A minibinder and its variants against a bacterial Rieske domain-containing protein

Our target, a bacterial Rieske domain-containing protein or one domain of it, has this sequence: MKLLTEDATLVCAHELGLVGIVPTQSFVTVNGRRVLVETNPEQRPIVGCPNAGPAIKPCTSTLAVKHGYSSWIKIGGKRVCLDSVTGLTDGTPPGTVLYKVRQPGQLFVEER

Our starting design is a minibinder of 93 residues: GVRYPLDINIPADDIDDPNGTFSVEITDYDDPQADANALIVRGFREGDVYVAEITEPDGTVDRRELPVDAARPLRLILEVDGDTIRYRFTPLN

This is the structural model for those sequences.
């Protein structure tokens, strides 16, 4: 599993909704890009989800991470995000639509 | 286990802040002995140097000092192989 950097691409399950990530720590980087930590993927806007219609709310926000925080590494007391990060969006049907990592933002650093 | 290099980037603005600190903690957080088995890397300023310390589970401290006027990133190379932990800091060019 690869660590996420600020260049990571996270998407809704519909593949076109892009999650807006803002990193919250600046000390630890991979190739000059800041490593993502706990809550960076949570409560973030999603832009471009096409799943819309009568009684269909598109993905517009990420909810809490369900899986993908590191079991081994904390930075500043917060667990590192891995490319296994996933959680629910606010999209329809409620409680079923996930977000996931498409690209981790770096290919060198792994947790095994 | 954890097996990879991390770049610890200490930019000049964070070095100039006397309260500028960082920490990296590496342990198996699912182990009941997680705190006792942790490898801890801390960074902080002491006068004209920026200090990086690695504290091993037995309390042994390996200390590195950098001049505060040399804003250079460090690379922590960490390898865990069974019961063996290897680490070093190296300057990045």
């Amino acid at each position: 599993m690869k660590l996420l950097t600020e260049d990571a691409t996270l998407v809704c399950a519909h593949e076109l909704g892009l999650v807006g990530i803002v990193p919250t720590q600046s000390f630890v980087t991979v190739n000059g890009r800041r490593v993502l930590v706990e809550t960076n993927p949570e409560q973030r806007p999603i832009v471009g989800c096409p799943n819309a219609g009568p009684a269909i709310k598109p993905c517009t926000s990420t909810l809490a991470v369900k899986h993908g925080y590191s079991s081994w590494i904390k930075i500043g007391g917060k667990r590192v995000c891995l490319d296994s990060v996933t959680g629910l969006t606010d999209g329809t049907p409620p409680g079923t639509v996930l977000y996931k990592v498409r690209q981790p933002g770096q290919l060198f650093v792994e947790e095994r | 286990g954890v097996r990879y290099p991390l770049d610890i980037n200490i930019p000049a603005d964070d070095i100039d802040d006397p309260n500028g600190t960082f920490s990296v903690e590496i342990t198996d957080y699912d182990d009941p002995q997680a705190d006792a088995n942790a490898l801890i890397v801390r960074g902080f300023r002491e006068g004209d140097v920026y200090v990086a310390e690695i504290t091993e589970p037995d309390g042994t401290v390996d200390r590195r000092e950098l001049p505060v006027d040399a804003a250079r990133p460090l690379r922590l190379i960490l390898e865990v192989d069974g019961d063996t932990i290897r680490y070093r800091f190296t300057p990045l060019n």

The site is built around exposed target backbone. The binder's first strand and the loop after it pair with target Thr29 and Phe27, while its second strand and the following loop run along target Ser71 to Gly76. Two aromatic residues of the target, Phe27 and Trp72, offer surfaces for side chains to lean on. None of these binders has been made or tested, so every structure and outcome is computed.

We begin with Asp7Asn, in the binder's first strand. As a result of this mutation, predicted affinity is neither gained nor lost. Asp7 pairs backbone to backbone with target Thr29 and hydrogen bonds to the backbone of Asn31, whereas Asn7 only grazes Val28 and Thr29. The contacts don't explain why that costs so little. The start remains the running best.

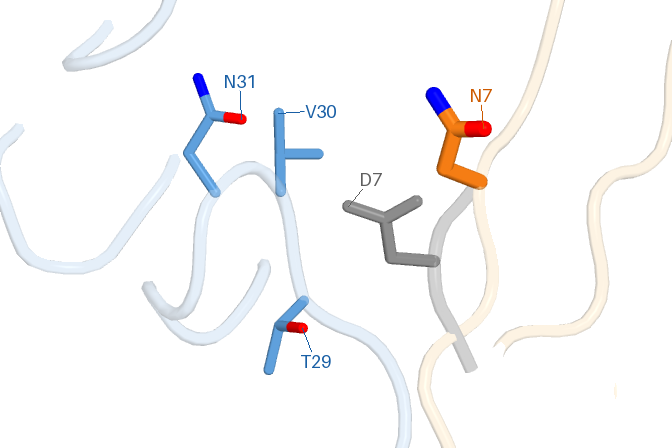
Asp7Asn beside target Thr29, Val30 and Asn31, with the old side chain gray, the new one orange and target residues blue. These views use one predicted model apiece and draw its polar contacts as dashes; a bond that most other predictions lack is treated as absent in the text.

Round two combines Asp7Asn, Ser23Glu and Tyr29Pro. Modelled binding trails that of the running best. Binder Ser23 and Tyr29 had backbone hydrogen bonds to target Gly76 and Ser71, but the variant cannot be placed reliably, so we can't say which contact gives way.

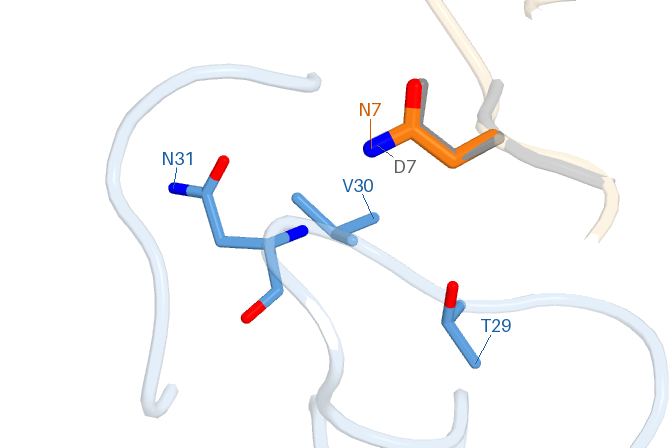
Asp7Asn with target Thr29, Val30 and Asn31.

Round three brings Gly1Val, Asp14Ile and Ser23Ile, and the affinity they are predicted to confer falls below that of the running best. All three add branched hydrophobic groups, including where binder Asp14 rested on target Phe27. With no dependable model of the complex, the cause stays open.

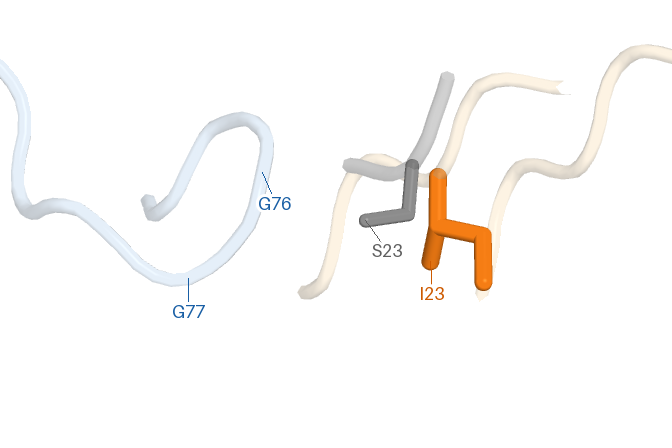
Ser23Ile near target Gly76 and Gly77.

In round four, Asn9Tyr and Ser23Met result in a loss of predicted affinity. The original residues pair with the backbone of target Phe27 and Gly76. Larger side chains might crowd those pairings, though the variant's position is uncertain.

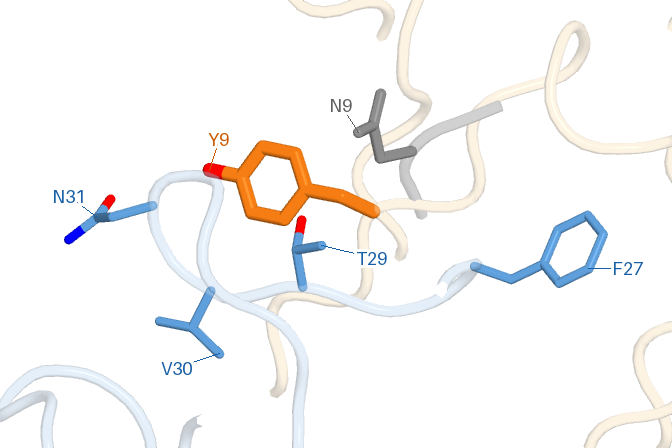
Asn9Tyr laid onto the earlier pose, with target Phe27, Thr29, Val30 and Asn31.

Round five tries Tyr4Trp, Asp28Trp and Tyr29Trp. Computed binding lags behind that of the running best. Binder Tyr4 lay against target Glu110, Asp28 against Trp72, and Tyr29 across Ser71 to Lys74. No clear arrangement emerges for the variant, perhaps because the indole rings need more room.

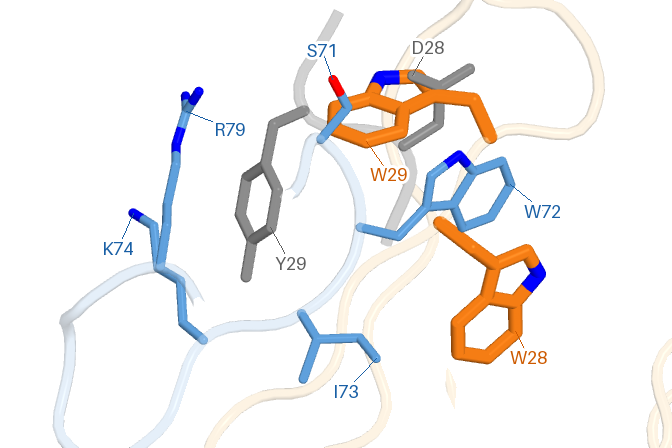
Tyr29Trp and Asp28Trp laid onto the earlier pose, with target Ser71 to Lys74 and Arg79.

Round six pairs Tyr4Trp with Ile8Trp, and the expected affinity trails that of the running best. Both sit in the first strand, where Ile8 only brushed target Phe27. Again the complex is unresolved, and excess bulk is a plausible guess.

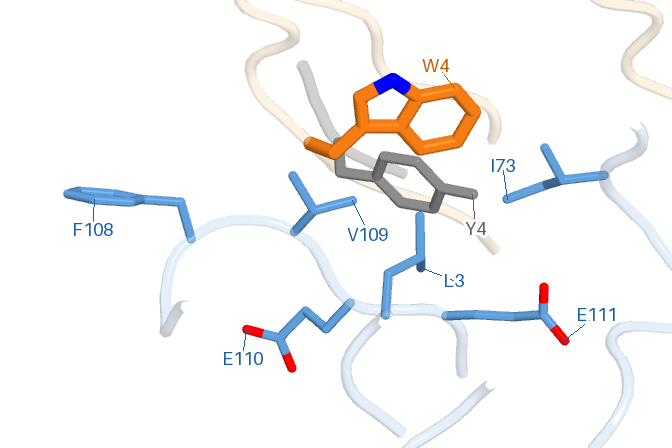
Tyr4Trp among target Leu3, Ile73 and Phe108 to Glu111.

Round seven makes Tyr4Ala, Thr27Ala and Tyr29Pro. As a result, predicted affinity is gained. Ala4 gives up the contact with target Glu110 and just reaches Val109. Ala27 keeps the backbone bond to target Trp72. Pro29 still rests on target Ser71 and Trp72, but loses Ile73, Lys74 and the backbone bond to Ser71. Elsewhere, binder Ser23 adds a hydrogen bond to target Gly76. This round alone can't divide the credit, and all three mutations carry forward.

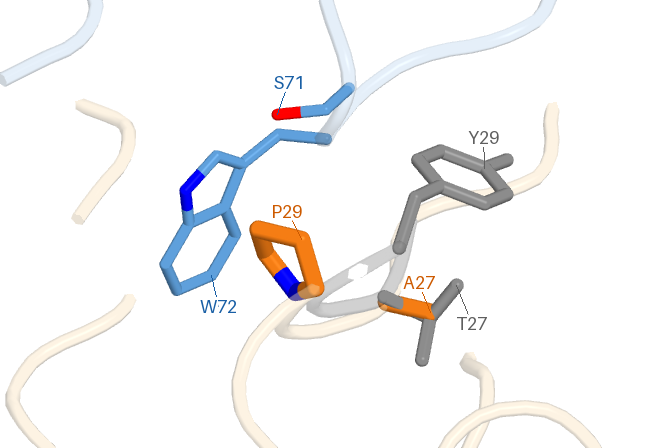
Tyr29Pro and Thr27Ala by target Ser71 and Trp72, with the old binder laid onto the new pose.

Round eight is Tyr50Leu, in the fourth strand. Modelled binding far surpasses that of the running best. Tyr50 hardly reached target Phe27, and Leu50 has no lasting target contact at all. Yet binder Ile8, Asn9 and Val24 now close around Phe27, while Ser23 loses its extra hydrogen bond. The effect looks indirect: a smaller hydrophobic side chain may let other residues settle around the target's ring. We keep Leu50.

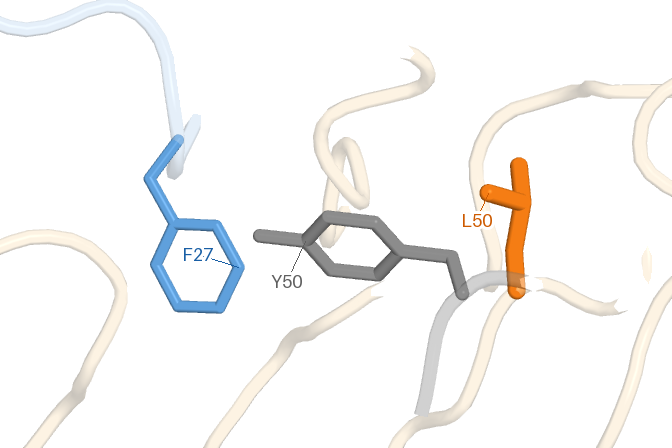
Tyr50Leu and target Phe27.

In round nine, Pro29Tyr confers a predicted affinity about equal to that of the running best. The tyrosine recovers the backbone bond to target Ser71 and the contact with Lys74, and binder Glu25 gains contacts with target Lys74 and Gly77. These additions bring no clear benefit, so Pro29 stays.

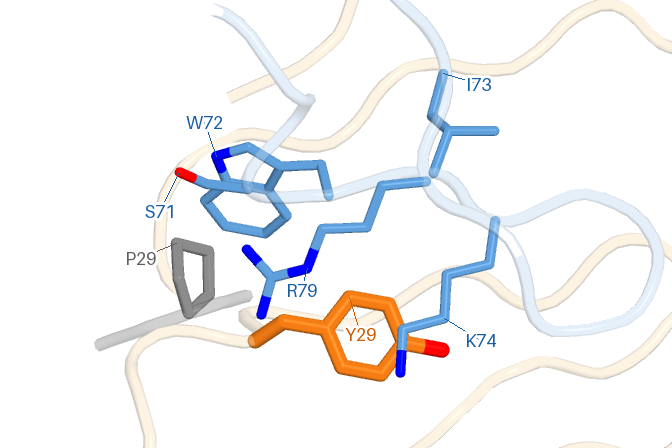
Pro29Tyr with target Ser71 to Lys74 and Arg79.

Round ten introduces Ala4Glu, Asp7Asn and Gly20Leu, and much predicted affinity is lost. Ala4 by now sits against target Val109, a hydrophobic spot next to Glu110 that may suit a carboxylate poorly. Replacing the binder's loop glycine, near target Gly76, could also strain the backbone. Without a trustworthy structure, both ideas are conjecture.

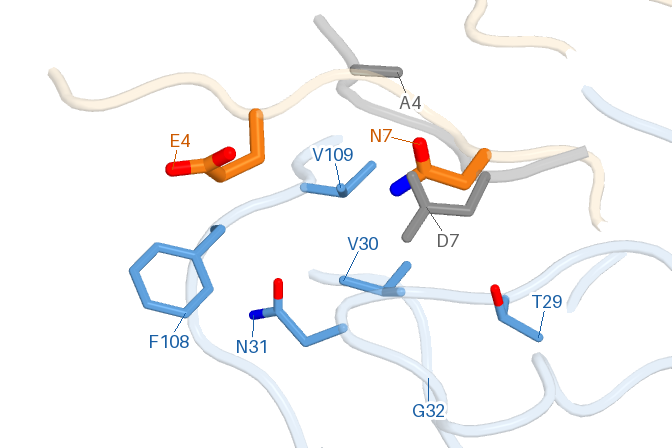
Asp7Asn and Ala4Glu with target Thr29 to Gly32, Phe108 and Val109.

Round eleven combines Gly1Gln, Asp7Asn and Asn9Asp. Computed binding falls far behind that of the running best. Gln1 preserves the backbone bond to target Arg112, but Asn7 loses the bonds to Thr29 and Asn31. Asp9 holds on to target Thr29 while giving up Asn9's hydrogen bonds and packing with Phe27. Binder Val24 and Val80 also leave target Phe27 and Trp72. An asparagine side chain can donate a hydrogen bond to backbone and a charged aspartate cannot, which may be part of the reason.

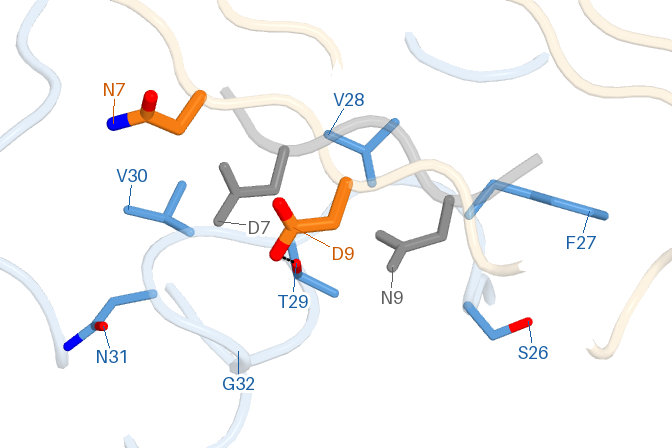
Asp7Asn and Asn9Asp along target Ser26 to Gly32.

Round twelve changes one loop residue, Ile10Met, and the expected affinity is far below that of the running best. Ile10 scarcely met target Phe27. Met10 lies against it, but binder Pro11 loses its own contact with the ring. The longer, more flexible side chain may disturb the loop's fit.

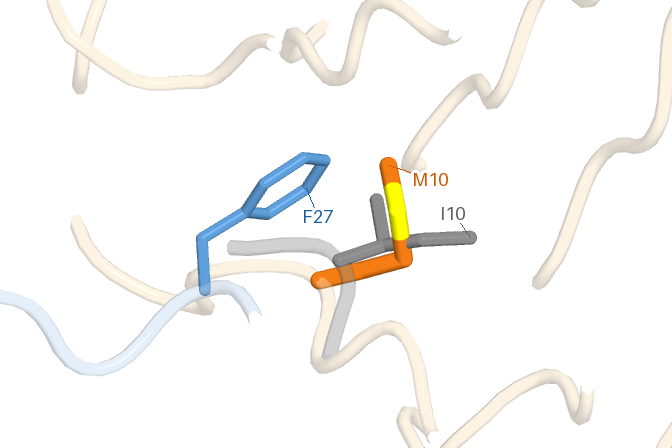
Ile10Met beside target Phe27.

In round thirteen, Arg3Ile, Glu25Trp and Ala27Ser lead to a large loss of predicted affinity. The binder shifts. Its positions 25 and 27 leave target Lys74 and Trp72 to pair with Glu110 and Phe108, and position 3, formerly paired with Glu110, comes away. Binder Pro11 and Val80 lose their aromatic partners too. Backbone bonds in this other alignment appear to be a poor substitute.

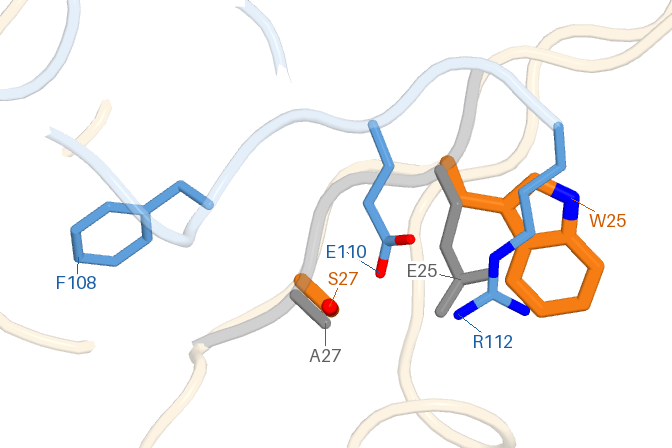
Glu25Trp and Ala27Ser with target Phe108, Glu110 and Arg112, the old binder laid onto the new pose.

Round fourteen makes Ala27Thr and Pro29Tyr. Modelled binding surpasses that of the running best, and both carry forward. Thr27 retains the backbone bond to target Trp72, while Tyr29 bonds to Ser71 and spreads over Ser71 to Lys74 and Arg79. Since tyrosine alone made little difference, threonine seems to help here, perhaps because its branched side chain favors an extended backbone. This also hints that Tyr4Ala drove round seven, although it is never tried alone.

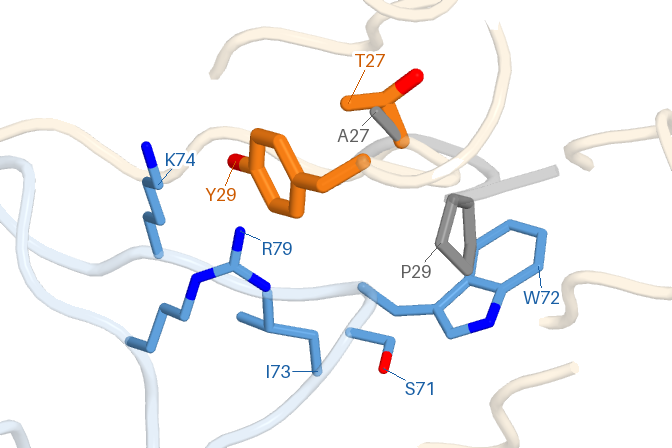
Pro29Tyr and Ala27Thr with target Ser71 to Lys74 and Arg79.

Round fifteen is Thr21Glu, whose predicted affinity roughly matches that of the running best. Thr21 skims target Gly76, and Glu21 skims Gly76 and Phe27. This loop position seems peripheral, and we stay with threonine.

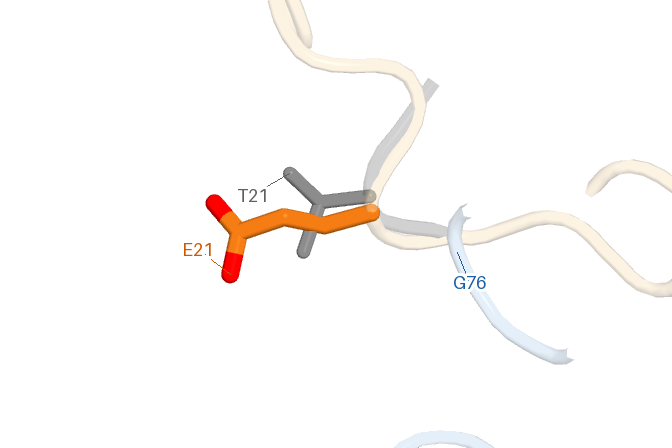
Thr21Glu near target Gly76.

Round sixteen brings Glu25Lys, Asp28Met and Val80Ile. As a result, computed affinity drops sharply. Binder Glu25 paired with target Lys74, and Asp28 and Val80 both leaned on target Trp72. A lysine could repel Lys74, and the larger residues could crowd Trp72, but there is no reliable placement to tell us.

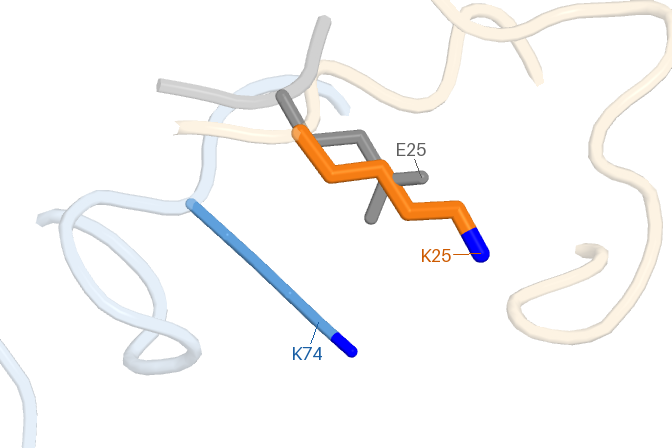
Glu25Lys laid onto the earlier pose, with target Lys74.

The best design overall is the one from round fourteen: GVRAPLDINIPADDIDDPNGTFSVEITDYDDPQADANALIVRGFREGDVLVAEITEPDGTVDRRELPVDAARPLRLILEVDGDTIRYRFTPLN

It differs from the start only by Tyr4Ala and Tyr50Leu, yet it is predicted to bind far better, with a confidently modelled interface.

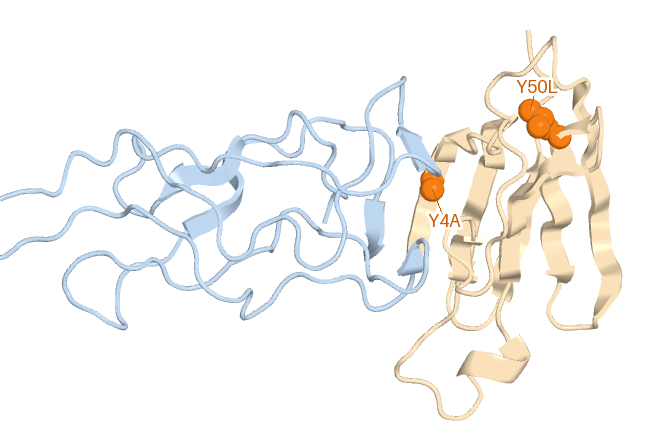
The final complex, with the target pale blue, the binder pale orange and the changed side chains, Ala4 and Leu50, as orange spheres.

So what does this target want? The predictions favor backbone pairing along three stretches: binder Gly1 and Arg3 with target Arg112 and Glu110, binder Asp7 and Asn9 with target Thr29 and Phe27, and binder Ser23, Glu25, Thr27 and Tyr29 with target Gly76, Lys74, Trp72 and Ser71.

Around target Phe27, they favor a largely hydrophobic cradle of binder Ile8, Asn9, Pro11, Phe22 and Val24, supported by isoleucine at 10 and leucine at 50. Around target Trp72, the best design places Val2, Asp28 and Val80, with threonine at 27 accompanying tyrosine at 29. Against target Val109 it has a small Ala4 and a hydrophobic Leu6.

The predictions argue against methionine at binder position 10 and tyrosine at 50. More tentatively, because these mutations come in groups, they discourage tryptophan or glutamate at 4, replacing Asn9, larger residues at 23 and 28, and lysine or tryptophan at 25.